Q: Which surface of this bacterial GNAT family N-acetyltransferase does the binder cover?

A: An acidic helix, several strands and the loops beside them. The structures and binding outcomes discussed here are all computed, not measured.

Q: The target sequence is MRRYESRDLESVVEVFRSNIPKYFTPGEESELREFLEKEAEEYYVAETGGEIIGAGGVALNKDQTVSLCWGMIRADHLGTGKGLELTEFRIQKAQEKYGLLPIVISTSQHTQGFYEKLGFQMTKHVPEGFGPGIDICEMRLNVSTTDTHR
The starting design, a 71-residue minibinder, is QPLPPLDTAAESLLYRIYHHLRIKYGAGSQGYVPADDIQRAVYDAIDSGKYDDDPELRELIDRFRAALAAQ

Modelled complex:
Amino acid sequence: MRRYESRDLESVVEVFRSNIPKYFTPGEESELREFLEKEAEEYYVAETGGEIIGAGGVALNKDQTVSLCWGMIRADHLGTGKGLELTEFRIQKAQEKYGLLPIVISTSQHTQGFYEKLGFQMTKHVPEGFGPGIDICEMRLNVSTTDTHR
Amino acid sequence: QPLPPLDTAAESLLYRIYHHLRIKYGAGSQGYVPADDIQRAVYDAIDSGKYDDDPELRELIDRFRAALAAQ
């Protein structure tokens, strides 16, 4: 993992596009480009063989929680453990920068199990919050007691 | 300053309105957003009149208002 740099923008957009329609919609590309240009301070890329195959970041929220933001793995590297590696790296970066603030994510019922295995617990369930058939699952990892012993 | 609590039906419609605003108009943020910020953003969008020509959004807003009245 290395820090995102502005020269990486189009490569990260290519990773984003490989995740449509399963994880993102086409309408989100302009939002991602604006984030990469203006807001990507704690944002990181995963490289294999000189190619960017994943990206993701962390951000502090107004309610004193830390979100995992814009996390993605290029479709041809899904299911290889790279998603877990990137998520663990971002949890570590969140702890390093923001201490014991809770880590939060908003995801669907389809990816809830991945975060549960990392110790996240569901804190809010909004039926069809992303539209018909797609629920919002807000989840939280409290880092005060378990992760400090590693 | 607390916002009034929403039952499940009203909350789902609130989040659907926010999702529609984000995807169609870029008016919102991807990922986790604190619930109070979502509620304020949706109320501001409704009050602005900026989206009154969107029939899908008006339908969601009408359903949201009905859900509020029913709780």
């Amino acid at each position: 993992m290395r820090r995102y740099e502005s020269r990486d923008l189009e490569s990260v957009v290519e990773v984003f596009r490989s995740n449509i329609p399963k994880y993102f919609t086409p309408g989100e590309e302009s939002e991602l480009r604006e984030f990469l240009e203006k807001e990507a301070e704690e944002y990181y890329v995963a490289e294999t063989g000189g190619e960017i195959i994943g990206a993701g970041g962390v951000a502090l929220n107004k309610d004193q929680t830390v979100s995992l933001c814009w996390g993605m793995i290029r479709a041809d590297h899904l299911g290889t453990g790279k998603g877990l590696e990137l998520t663990e790296f971002r949890i570590q970066k969140a702890q390093e920068k923001y201490g014991l603030l809770p880590i939060v994510i908003s995801t669907s019922q389809h990816t809830q199990g991945f975060y549960e295995k990392l110790g996240f617990q569901m804190t809010k369930h909004v039926p069809e919050g992303f539209g018909p058939g797609i629920d919002i699952c807000e989840m939280r990892l409290n880092v005060s007691t378990t992760d400090t012993h590693r | 300053q607390p916002l009034p609590p929403l039952d499940t039906a009203a909350e789902s419609l609130l989040y659907r309105i926010y999702h529609h605003l984000r995807i169609k108009y870029g008016a919102g943020s991807q990922g986790y957003v604190p619930a109070d910020d979502i509620q304020r953003a949706v109320y501001d969008a409704i009050d602005s009149g900026k989206y009154d020509d969107d029939p899908e959004l008006r339908e969601l807003i009408d359903r949201f208002r009905a859900a509020l009245a029913a709780q």
How do they meet?

A: The binder's first helix follows the target's K124 to F130 stretch and pairs R22 with target E28 and E31. The binder's next loop sets Q30 against target W70, and Y32 against target N61, V104 and E138.

Q: Would I23→R in the first helix, with G31→S in the loop, be a predicted gain or loss?

A: Neither, so the start remains the working design. R23 trades packing on target E28 for hydrogen bonds to target T25 and the F130 backbone, while S31 only grazes target C69. Binder R22 loses its E28 packing, which may offset the new bonds.

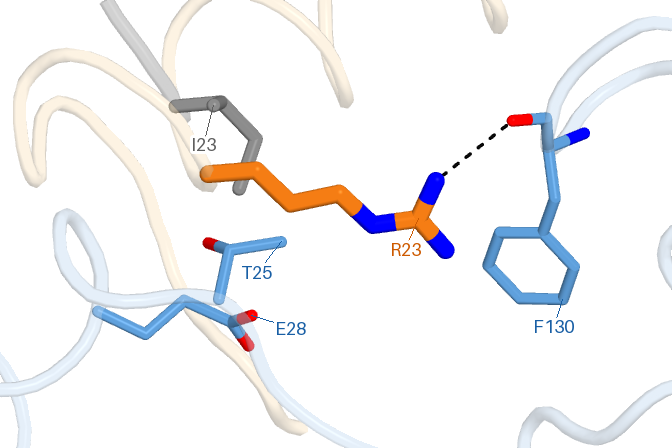
I23→R near target T25, E28 and F130, with the old side chain gray, the new one orange and target residues blue. In every panel, a dashed line is a polar contact in that particular model; only those that persist from model to model count as bonds in the text.

Q: With E11→D and Y15→W in the first helix, would the modelled grip loosen?

A: Yes, sharply, and both are dropped. E11 forms a salt bridge with target K124, while Y15 hydrogen-bonds to it and rests on target V126 and I136. The variant has no reliable placement, so its contacts cannot explain the loss.

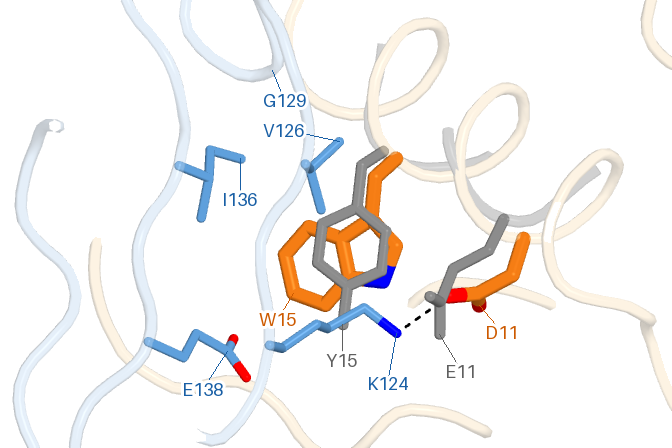
Y15→W and E11→D near target K124, V126 and I136.

Q: Predict the consequence of the loop edit S29→R for target engagement.

A: Probably stronger engagement, and it joins the working design. Both side chains merely brush target E31, so contacts do not explain it. A positive charge may suit this acidic neighbourhood.

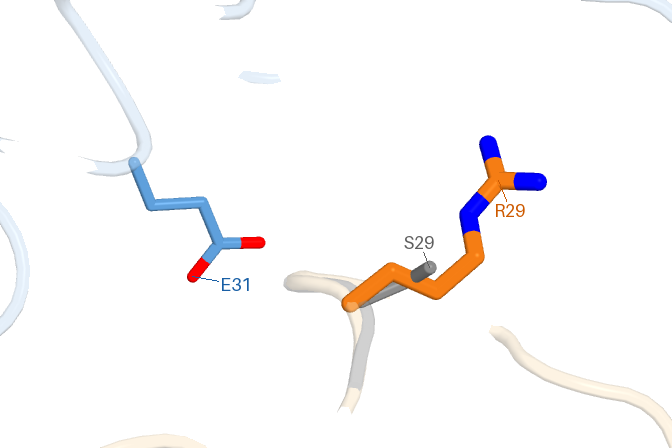
S29→R near target E31.

Q: What is the expected binding outcome of G31→Y in the loop?

A: Probably unchanged binding, so glycine stays. G31 hardly reaches target S106, whereas tyrosine lies against target F35, A59, S67, C69 and W70. The extra contact brings no predicted benefit.

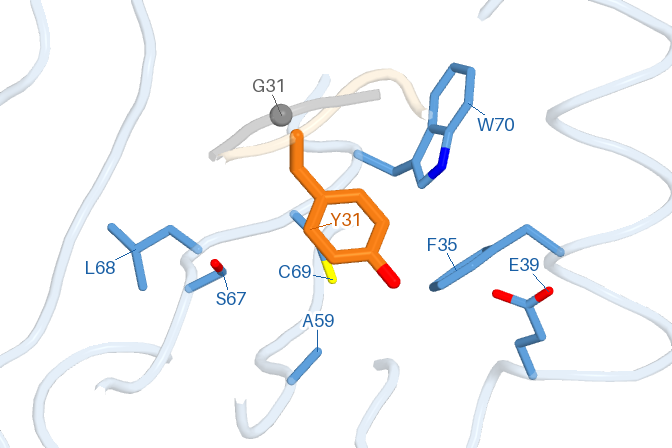
G31→Y near target F35, A59, S67, C69 and W70.

Q: After R22→L in the first helix and Y32→W in the loop, does predicted binding go down?

A: Yes, steeply, and neither is kept. Leucine touches target E31 but cannot replace arginine's salt bridges to E28 and E31. W32 hydrogen-bonds to target E138 instead of D63. The lost charge pairing is a plausible cause, though either edit could contribute.

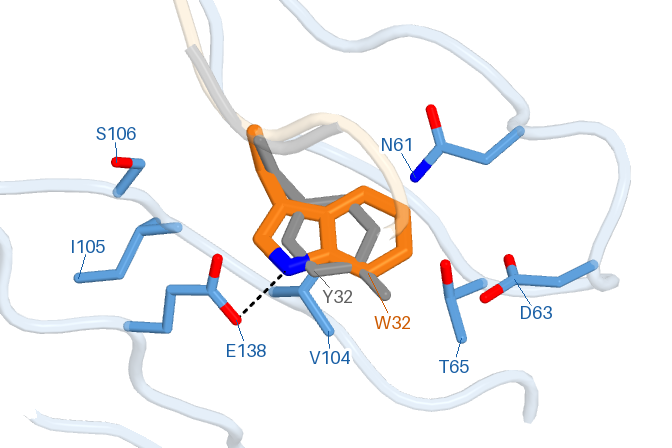
Y32→W near target N61, D63, V104 and E138.

Q: Would I23→Y in the first helix, with P34→L in the loop, be a computed gain or loss?

A: A gain, and both carry forward. Y23 keeps isoleucine's contact with target E28, adds T25 and hydrogen-bonds to the target F130 backbone. L34 rests on target D63, as proline does. Tyrosine's reach may help, but the credit cannot be divided.

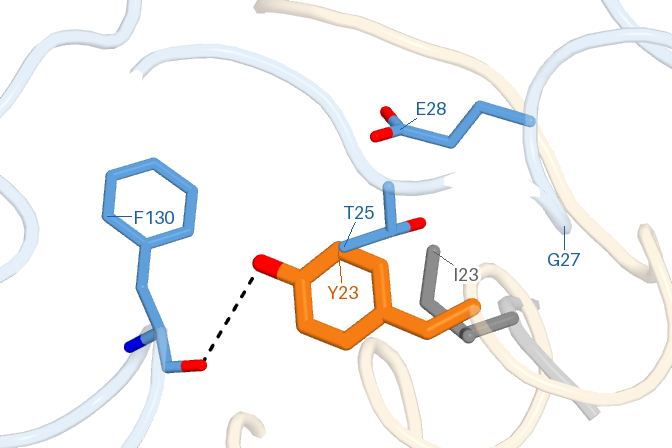
I23→Y near target T25, E28 and F130.

Q: If G31→Y were made on this working design, would its predicted grip loosen?

A: Yes, greatly, so it is discarded. The ring again meets target F35, A59, S67 and C69, but now misses W70 and hydrogen-bonds to target E39. It may compete with binder R29, which pairs with E39 in this working design.

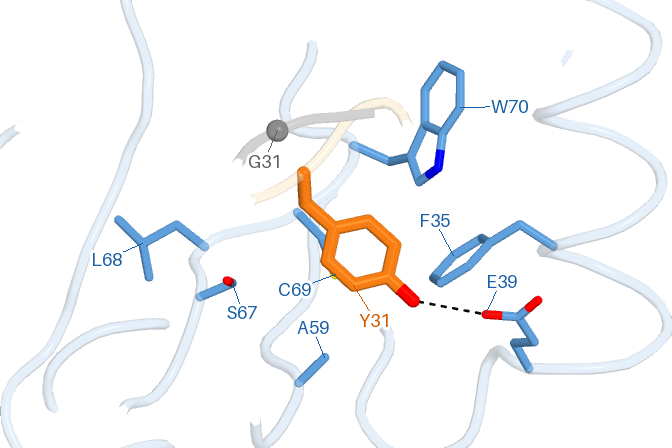
G31→Y near target F35, E39, A59, S67 and C69.

Q: Predict how S12→V in the first helix and R29→N in the loop affect engagement.

A: Probably far weaker engagement, so neither stays. Valine touches target V126 but lacks the hydroxyl that bonds S12 to the target P127 backbone. Neutral N29 gives up the salt bridge to target E39, and binder Q30 loses its bond to the target W70 backbone. Any of these losses could matter.

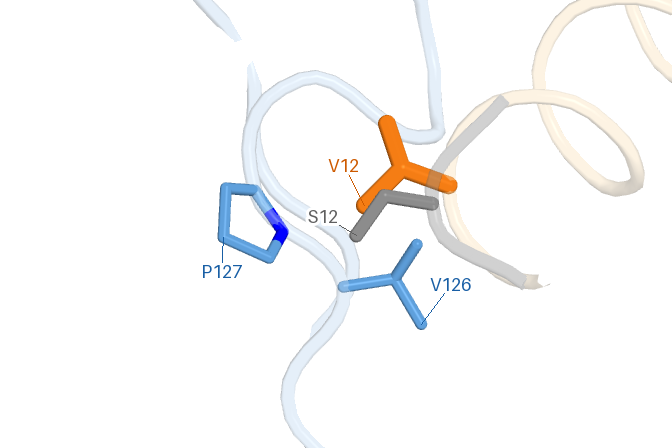
S12→V near target V126 and P127.

Q: What is the expected outcome of A27→T in the loop and F64→Y in the third helix?

A: Probably improved binding, and both enter the working design. T27 just skims target E31, and position 64 makes no lasting target contact before or after. The contacts offer no explanation, though an effect on the binder's own shape is possible.

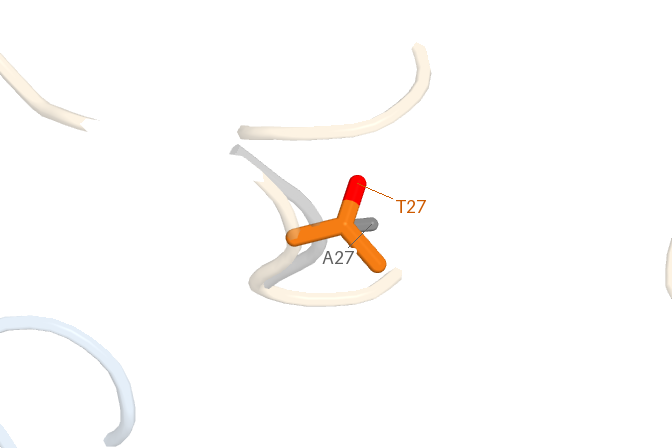
A27→T, with no target residue close enough to draw.

Q: After L14→M in the first helix and G31→Y in the loop, does modelled binding fall?

A: Yes, and both are set aside. Neither residue at 14 steadily touches the target. Y31 fills its earlier site, reaching target W70 and E39, while binder T8 leaves target P127. Glycine's flexibility may serve this loop better than added bulk, though M14 could share the blame.

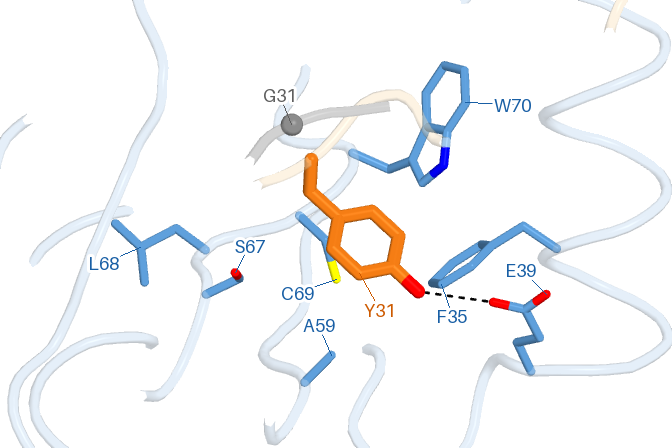
G31→Y near target F35, E39, A59, S67, C69 and W70.

Q: Would R16→H and R22→D, both in the first helix, be a predicted gain or loss?

A: A large loss, so both arginines stay. R16 lies along target E128, G129 and P132, and R22 pairs with target E28 and E31. No trustworthy pose emerges for the variant, but aspartate would plausibly repel those glutamates.

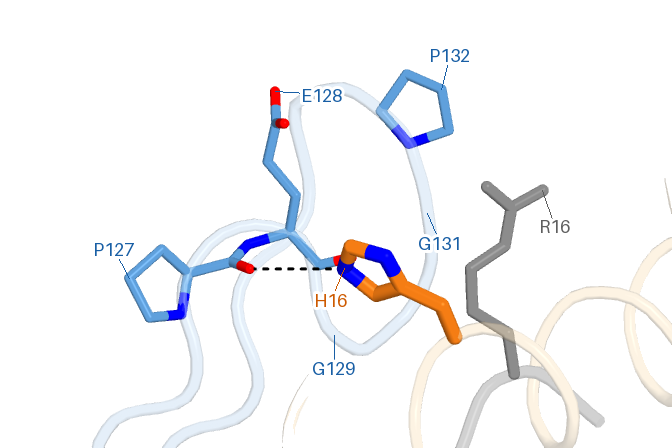
R16→H near target E128, G129 and P132.

Q: With the loop edits R29→Q and Q30→R, would the computed grip loosen?

A: No, it stays about the same, and the working design stands. Position 29, only lightly in contact by now, loses its charge. R30 gives up the bond to the target W70 backbone but gains packing on target F24 and a salt bridge to target E28. These changes may balance out.

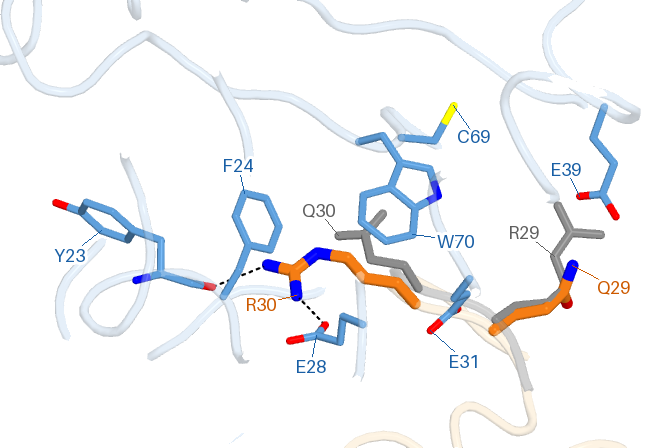
Q30→R and R29→Q near target F24, E28, E31, E39 and W70.

Q: Predict the effect on engagement of Y23→F in the first helix and Q30→I in the loop.

A: Probably much weaker engagement, and neither is adopted. Both residues still lie against the target, but F23 loses the hydrogen bond to the target F130 backbone, and I30 the one to the target W70 backbone. Nonpolar contact seems a poor replacement.

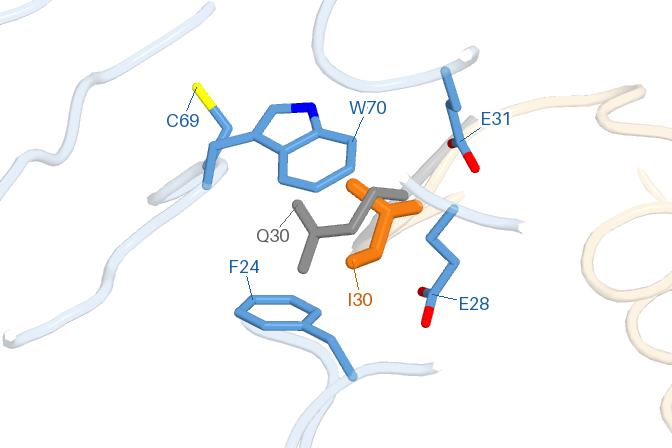
Q30→I near target F24, E31 and W70.

Q: What binding outcome is expected from E11→D alone, in the first helix?

A: Probably diminished binding, so glutamate stays. Aspartate keeps the charge but appears too short, losing the salt bridge to target K124 and most contact with target V126. Binder D7 pairs with K124 instead, apparently without making up the difference.

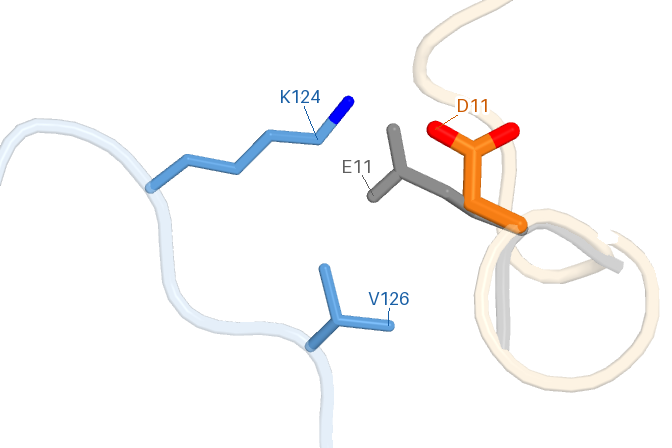
E11→D near target K124 and V126.

Q: After H19→L and R22→H in the first helix, does predicted binding drop?

A: Yes, a long way, and both are dropped. L19 still rests on target F130, but binder Y23 loses its bond there. H22 replaces the salt bridges to target E28 and E31 with hydrogen bonds. Every replacement of R22 accompanies a large predicted loss, suggesting its charge matters, though none comes alone.

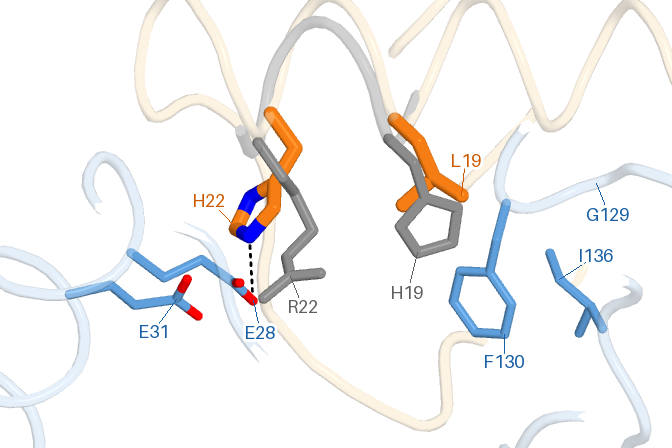
R22→H and H19→L near target E28, E31 and F130.

Q: Would Y23→F in the first helix, with Q30→F in the loop, be a modelled gain or loss?

A: A loss, so neither carries forward. F30 adds contact with target F24 and C69, yet the hydrogen bonds to the target W70 and F130 backbones again disappear. The ring may fit better than isoleucine at 30, since the predicted setback is smaller.

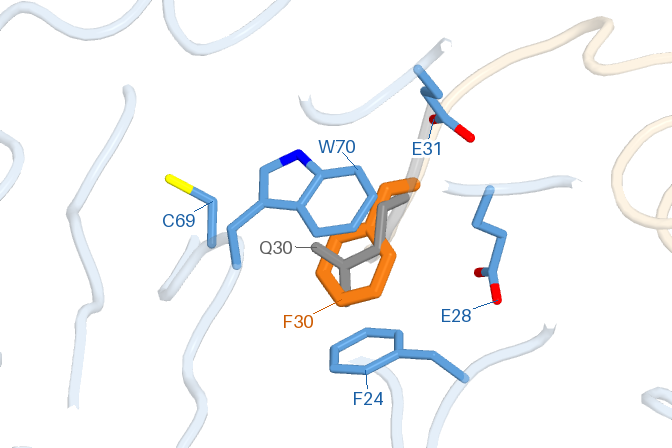
Q30→F near target F24, C69 and W70.

Q: With H19→I in the first helix and Q30→N in the loop, would the predicted grip loosen?

A: Yes, so the working design stands. N30 preserves glutamine's bonds to target E31 and W70. I19 still touches target F130, but binder Y23 loses its bond there, as with L19. Histidine may help position that target loop, though its effect is not isolated.

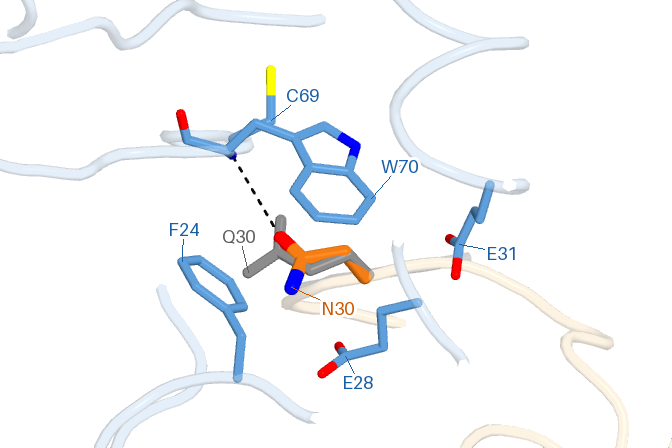
Q30→N near target E31 and W70.

Q: Which design is best overall?

A: The one carrying I23→Y, A27→T, S29→R, P34→L and F64→Y. It is predicted to bind far better than the start, with a confidently modelled interface.

Its sequence is QPLPPLDTAAESLLYRIYHHLRYKYGTGRQGYVLADDIQRAVYDAIDSGKYDDDPELRELIDRYRAALAAQ

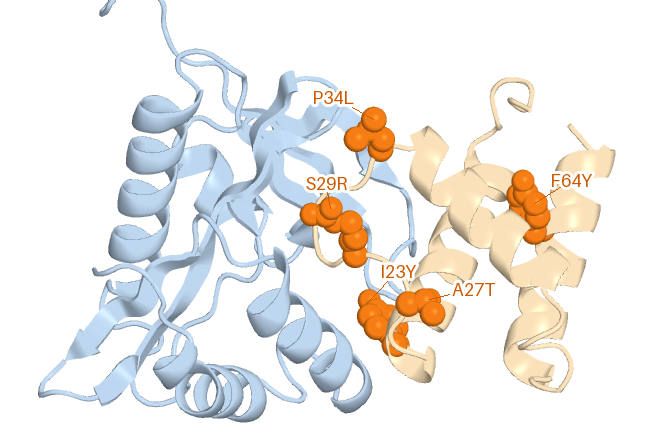
The final complex, with the target pale blue, the binder pale orange and side chains that differ from the start as orange spheres.

Q: What does this target want from a binder?

A: The predictions favor long, charged side chains opposite its charges: glutamate at binder position 11 for target K124, and arginine at 22 for target E28 and E31. Arginine at 29 also helps. Along the target's K124 to P132 stretch, they favor keeping binder S12, Y15, R16 and H19, with Y23 bonding to the F130 backbone. In the binder loop, they favor a long polar residue at 30 against target W70, glycine at 31, and Y32 bonding to target D63. Much of this evidence comes from paired edits.

The predictions argue against shortening E11, removing the charge at 22, swapping hydrogen-bonding side chains for nonpolar ones, and putting tyrosine at 31 merely to add contact.